The starting design was a 125-residue nanobody that laid its CDR3 along an exposed strand of the target, a reductase from Hypocreales (possibly just one domain of it). Every structure and every effect on binding described here was predicted by computer, not measured.

Target sequence: MPRKSTTPSFSEKDIPDLKGYVIIVTGGNSGIGYETSFQLAKRGARVYIGGRSIKRVEDAIDQMNQAHGAKLDIRFLRLDLNDLK

Starting nanobody: QVQLVESGGGVVQPGRSLRLSCAASGSISSIIIMGWYRQAPGKQRELVASISSKSGSTNYADSVKGRFTISRDNSKNTMYLQMNSLKPEDTAVYYCYAQVEIRPTRPVLLIIGYWGQGTQVTVSS

The two are predicted to dock like this:
Amino acid sequence: MPRKSTTPSFSEKDIPDLKGYVIIVTGGNSGIGYETSFQLAKRGARVYIGGRSIKRVEDAIDQMNQAHGAKLDIRFLRLDLNDLK
Amino acid sequence: QVQLVESGGGVVQPGRSLRLSCAASGSISSIIIMGWYRQAPGKQRELVASISSKSGSTNYADSVKGRFTISRDNSKNTMYLQMNSLKPEDTAVYYCYAQVEIRPTRPVLLIIGYWGQGTQVTVSS
Repeated sequence: MPRKSTTPSFSEKDIPDLKGYVIIVTGGNSGIGYETSFQLAKRGARVYIGGRSIKRVEDAIDQMNQAHGAKLDIRFLRLDLNDLK
Repeated sequence: QVQLVESGGGVVQPGRSLRLSCAASGSISSIIIMGWYRQAPGKQRELVASISSKSGSTNYADSVKGRFTISRDNSKNTMYLQMNSLKPEDTAVYYCYAQVEIRPTRPVLLIIGYWGQGTQVTVSS
């Protein structure tokens, strides 16, 4: 089942052209973070999805690429959110 | 950097209404999205509704469309979830969530999620 948009709407008009940006999104493999990651990457940003599980993030990236129809510049970044504090 | 405090949970009969509130404090100008998640016993946490800070655009889970309304009062930095026609299936802990944008240096952005502590909603006869 493709992921339904249960996340907040980031309309493309709300997101400027982001070519040249590097963006780290915590929790970017599901929910609001997934939609944010997807929309930012569609605008040309290099997106790192921060998390603890490479498998879940890679599954999310595969899903985004399939939904987009082309490979987005999205990558896994191992993060522990407690280390960001 | 952002603190979120939920209120408004409780025990109600099916068909009744509740309004949840989430007060945000701290670096609130950096919030780009707010939303409500819920987690029922034995289930994964799921997104219920969300609202964009800039556009006010909203999204809803299919299971709550037409019954729940998310809104904001900018003067109080408070987000609401109006929950009408409540069903036993809506029983869960409801969590406020905010997504924050931080710009440490160009051209790098950080998009970080913050969570409230949760408020219990129980819909029971």

Residues are numbered sequentially along each chain, not by an antibody scheme. The binder's Pro107, Leu109, Ile111 and Gly113 made backbone hydrogen bonds to the target's Tyr21–Thr26 strand. On a neighbouring target helix, Ile32 was surrounded by the binder's Ile33, Tyr37, Leu47, Ser50 and Tyr97, while Thr36 hydrogen-bonded to the binder's Gln99. Each mutant was compared with its parent, the best design up to that point.

## Mutant 1: V108T+L109I

With V108T+L109I in CDR3, the modelled interaction got stronger, and this mutant became the parent. Ile109 kept leucine's contacts with the target's Tyr21 and Ile23 and its backbone pairing, while Thr108, like valine, only grazed Val22. The binder's Ile112 gained contact with target Thr26, and Pro107 lost Gly20. Both new residues favor strands, which may have helped, but their contributions could not be separated.

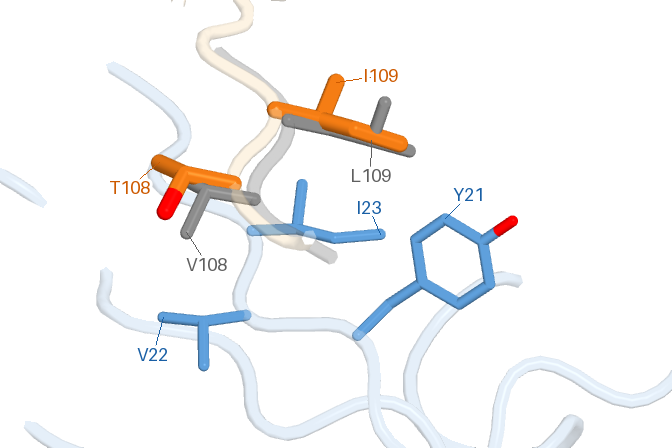
L109I and V108T beside target Tyr21, Val22 and Ile23, with old side chains gray, new ones orange and target residues blue. Here and below, any dashes link polar atoms that lie close in one sampled model; a bond that most other predictions lack is treated as absent in the text.

## Mutant 2: I109R

I109R was predicted to weaken binding greatly. Ile109 had rested against the target's Tyr21 and Ile23 in the middle of the paired strand, and with arginine no reliable complex emerged. A long, charged side chain probably suited that hydrophobic patch poorly.

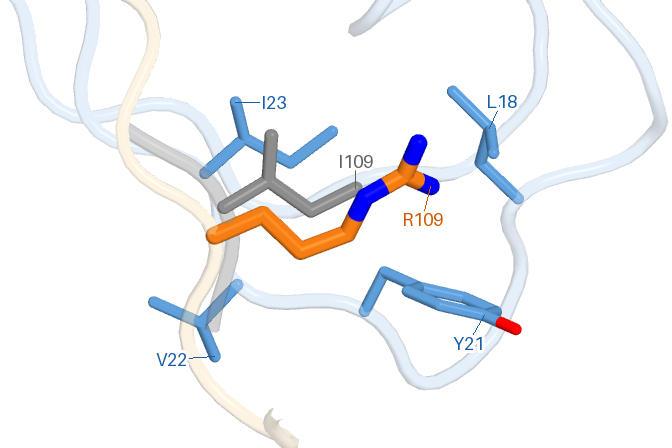
I109R with target Leu18, Tyr21, Val22 and Ile23.

## Mutant 3: S50G+I111R+G113S

S50G+I111R+G113S ranked far worse and could not be placed with confidence. In the parent, Ser50 of CDR2 touched target Ile32, Ile111 nestled among Ile23, Val25 and Thr36, and Gly113's backbone bonded to Thr26. Burying a charge at 111 was a plausible cause, though none of the substitutions was tested alone.

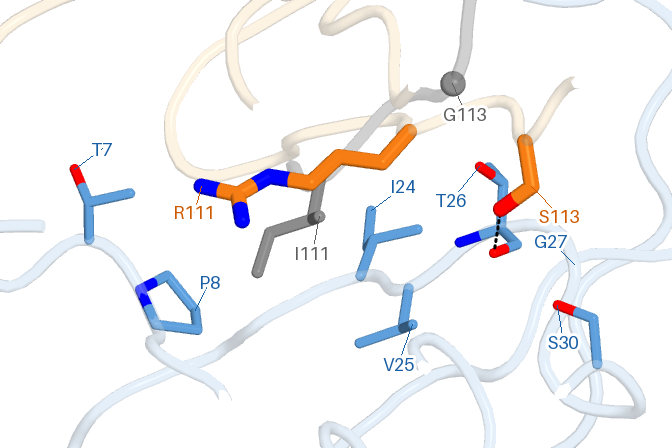
I111R and G113S near target Ile24, Val25, Thr26 and Gly27.

## Mutant 4: I112Y

On this parent, I112Y was predicted to be strongly deleterious. Isoleucine had lain against the target's Thr26 and Leu84; tyrosine kept Thr26 but traded Leu84 for Leu81. Hydrogen bonds also appeared from the binder's Ser52 and Ser55 to target Asp14, and from Asn59 to Thr6's backbone. These contacts did not explain so large a drop.

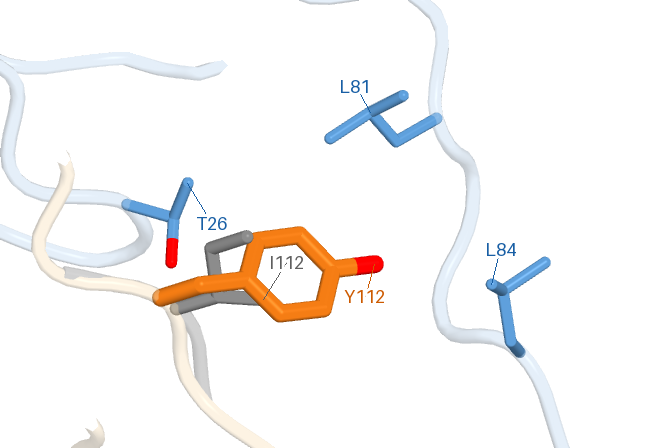
I112Y with target Thr26, Leu81 and Leu84.

## Mutant 5: T108K

T108K was expected to give a weaker binder. Lysine, like threonine, only brushed the target's Val22, but the nanobody shifted. Losing a β-branched residue may have made this part of CDR3 less inclined to form a strand.

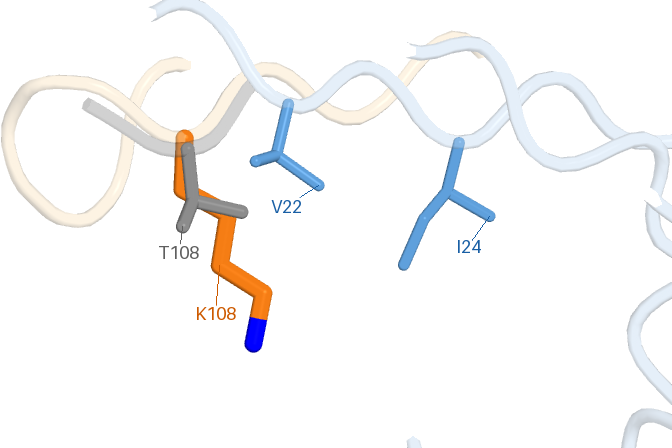
T108K with target Val22 and Ile24.

## Mutant 6: I112N

The substitution I112N made the modelled interaction weaker. Asparagine replaced isoleucine's packing against target Thr26 and Leu84 with a hydrogen bond to Thr26. The binder moved, bringing Gln99 onto target Ile32. The new bond apparently did not repay the lost nonpolar contact.

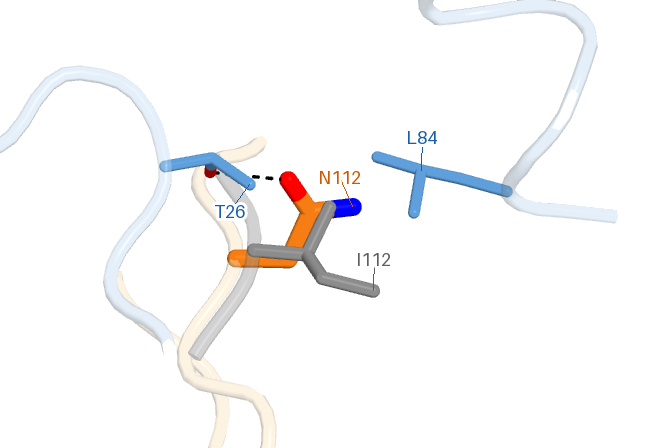
I112N with target Thr26 and Leu84.

## Mutant 7: K54R+Y97E+I112K

K54R+Y97E+I112K was predicted to weaken binding severely, and yielded no dependable binding mode. Lys54 in CDR2 had no stable partner, whereas Tyr97 had covered target Ile32, and Ile112 had covered Thr26 and Leu84. Charges at these largely nonpolar contacts were the likelier causes, although neither was isolated.

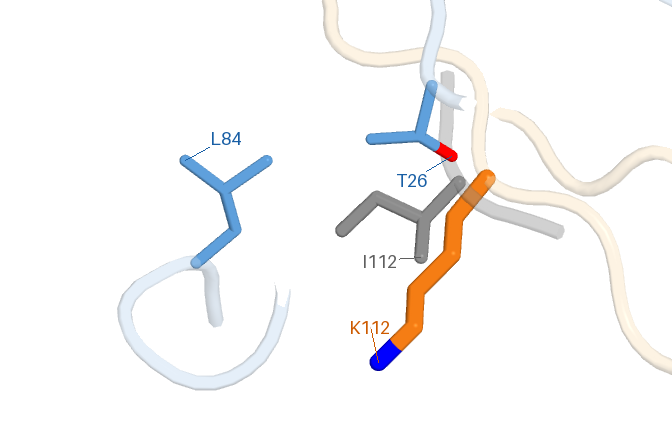
I112K with target Thr26 and Leu84.

## Mutant 8: P107R

P107R was predicted to be beneficial and was carried forward. Arginine preserved the backbone bond to target Val22 and added a hydrogen bond to the backbone of Lys19, in the loop before the strand, as the binder repositioned. This edge of the interface seemed to accommodate a long polar side chain.

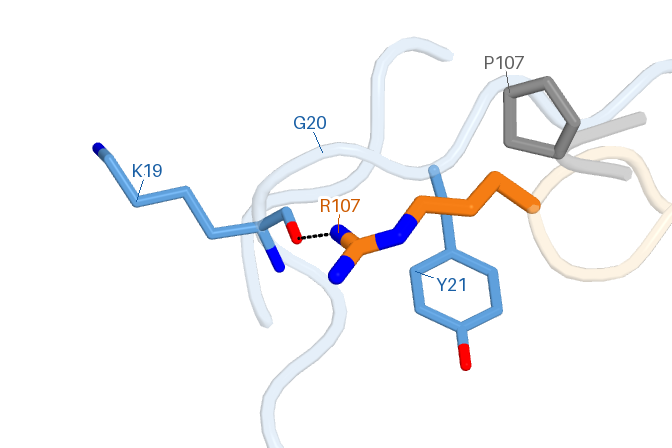
P107R with target Lys19, Gly20 and Tyr21.

## Mutant 9: R103P

R103P, in CDR3, ranked worse than the new parent. Arginine's faint contact with target Tyr21 disappeared and the binder shifted: Ile111 gained a backbone bond to target Thr26, while Ile112 moved from Thr26 to Leu84. Proline may have altered the loop's path, but the contacts gave no clear cause.

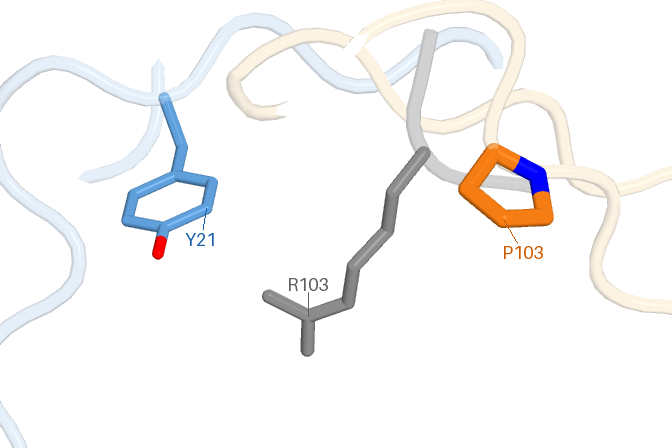
R103P with target Tyr21.

## Mutant 10: I33V+P104L+I112Y

The combination I33V+P104L+I112Y was predicted to strengthen binding and became the parent. Val33 in CDR1 stayed on target Ile32, Leu104 lightly touched Ile24 where proline had no steady contact, and Tyr112 stayed on Thr26. In the shifted complex, the binder's Leu47 gained target Gly31, Gln99 gained Ile32 and Thr108 settled onto Val22, while Ile111 lost Thr36.

I112Y alone had been strongly unfavorable on an earlier parent, so its effect appeared to depend on context. No single substitution could take the credit.

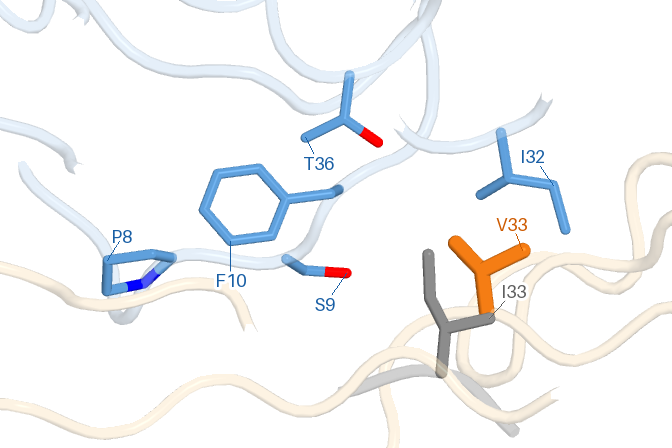
I33V near target Phe10, Ile32 and Thr36.

## Mutant 11: S55I+T108V

S55I+T108V was predicted to be neutral, so the parent was kept. Position 55 in CDR2 went from skimming target Ser11 to lying against Asp14, and the binder's Arg103 bonded to target Thr6. Val108 held Val22 more loosely than threonine had. These changes were either minor or cancelled out.

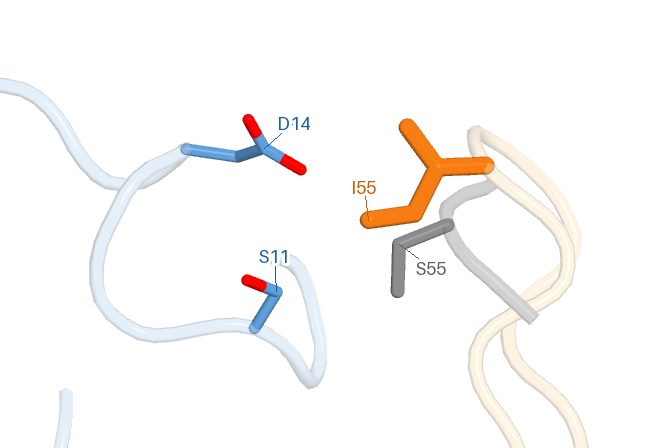
S55I with target Ser11 and Asp14.

## Mutant 12: R103P+T108V

R103P+T108V ranked about level with the parent, which stayed in place. Pro103 gave up the slight contact with target Tyr21, and Val108 again loosened on Val22. The earlier cost of R103P was not evident here, perhaps because of the different parent or the accompanying valine.

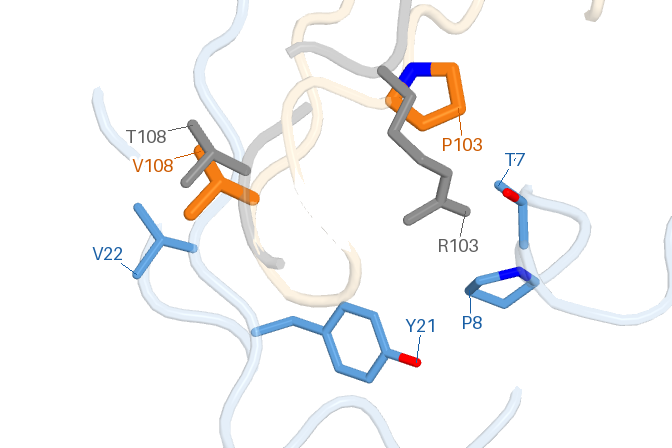
R103P and T108V near target Tyr21 and Val22.

## Mutant 13: K54Y

K54Y left the modelled interaction essentially unchanged and was not kept. Lysine had only grazed the target's Ser9 and Asp14, and tyrosine found no lasting partner, suggesting that this CDR2 position contributed little.

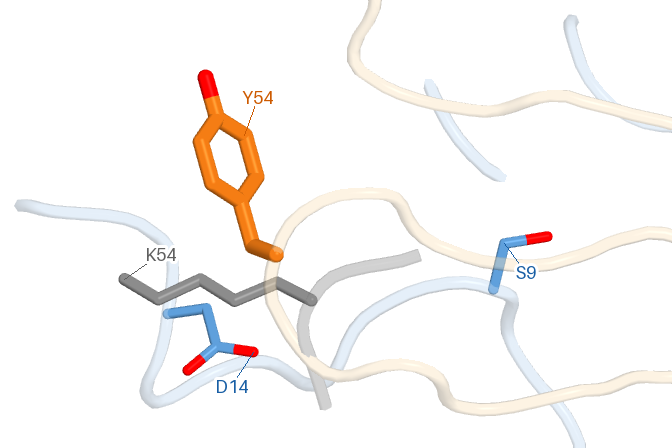
K54Y with target Ser9 and Asp14.

## Mutant 14: S50N+Y97F+I111L

S50N+Y97F+I111L was expected to be a much weaker binder. Phe97 still met target Ile32, and Leu111 retained isoleucine's strand contacts, but Asn50 hardly reached Ile32. The nanobody shifted, with Leu47 losing target Gly31 and Ile32, and Gln99 losing Ile32. The pocket around Ile32 thus seemed to loosen, possibly because asparagine was too large, though any of the substitutions could have contributed.

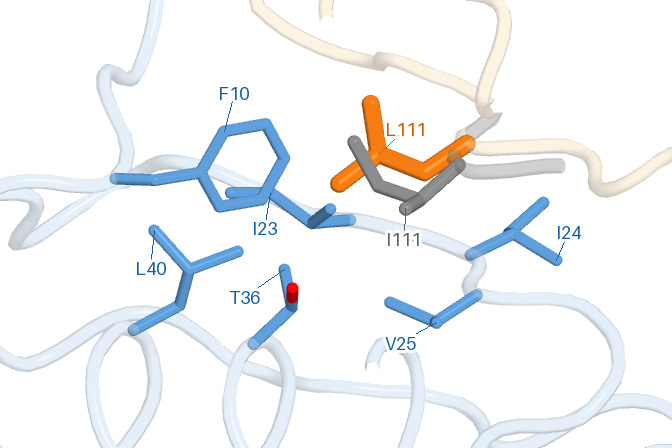
I111L near target Ile23, Val25 and Thr36.

## Mutant 15: Q99E+R107P+Y112E

With Q99E+R107P+Y112E, the modelled interaction became much weaker. Glu99 kept glutamine's contacts with target Ile32 and Thr36. Pro107 lost the contact with Tyr21 that arginine made in this parent, and Glu112 only brushed Thr26. As the binder moved, Thr108 left target Val22 and Ile111 regained Thr36. Thinner packing along the strand and new negative charges were both plausible causes.

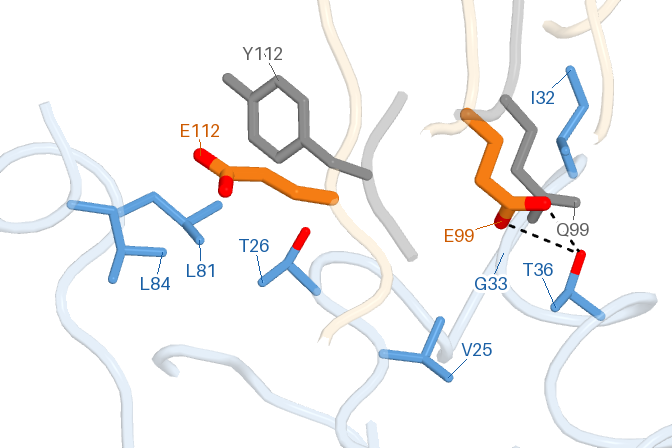
Q99E and Y112E near target Thr26, Ile32 and Thr36.

## Mutant 16: R107Y+L110N

R107Y+L110N was predicted to be deleterious. Tyr107 reproduced arginine's contacts with target Tyr21 and Val22, but Asn110 kept little of leucine's hold on Ile24. The binder's Thr108 lost target Val22, and both Tyr112's packing and an Ile111 backbone bond to Thr26 disappeared. This pointed toward the polar residue at 110, without proving it.

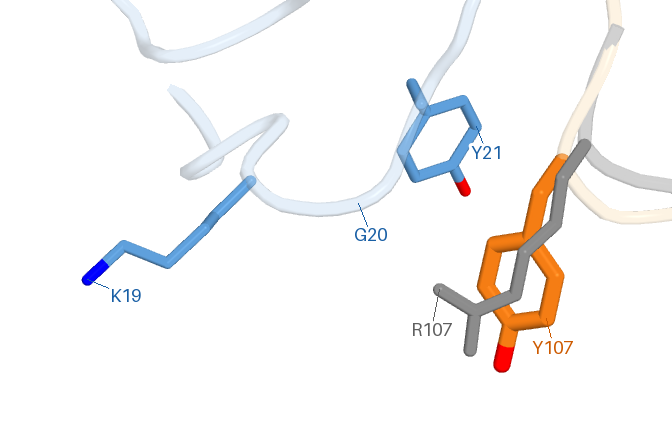
R107Y with target Lys19, Gly20 and Tyr21.

## What the target wants from a binder

The best design was mutant 10, carrying I33V+P104L+P107R+V108T+L109I+I112Y. It ranked far better than the start, with a confidently predicted interface.

Final nanobody: QVQLVESGGGVVQPGRSLRLSCAASGSISSIIVMGWYRQAPGKQRELVASISSKSGSTNYADSVKGRFTISRDNSKNTMYLQMNSLKPEDTAVYYCYAQVEIRLTRRTILIYGYWGQGTQVTVSS

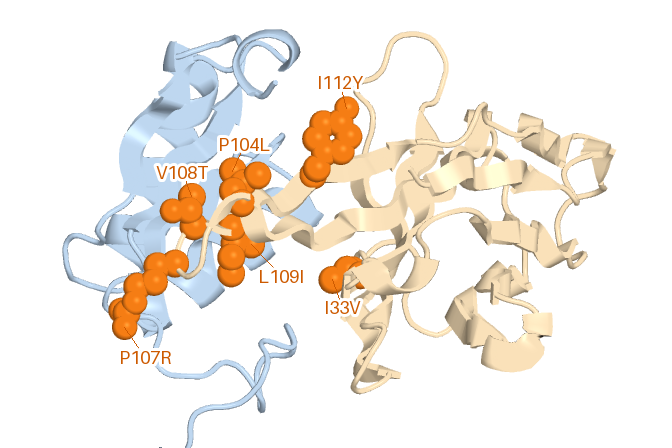
The whole final complex, with the target pale blue, the binder pale orange and side chains that differ from the start as orange spheres.

The predictions favored a CDR3 whose residues 107–113 paired with the target's Tyr21–Thr26 strand. They preferred arginine over proline at binder position 107, threonine or valine at 108, and aliphatic side chains at 109–111: isoleucine against target Tyr21 and Ile23, leucine against Ile24, and isoleucine against Ile23 and Val25. Position 112 did best with isoleucine or, depending on context, tyrosine over Thr26.

They also favored a snug pocket for target Ile32, formed by the binder's Val33, Tyr37, Leu47, small Ser50 and aromatic Tyr97, with Gln99 bonding to target Thr36. Positions 54 and 55 appeared tolerant.

The predictions argued against arginine at 109, lysine at 108 and asparagine at 112. On weaker evidence from combined substitutions, they also discouraged charges at 97, 111 and 112, asparagine at 110, and replacing Ser50.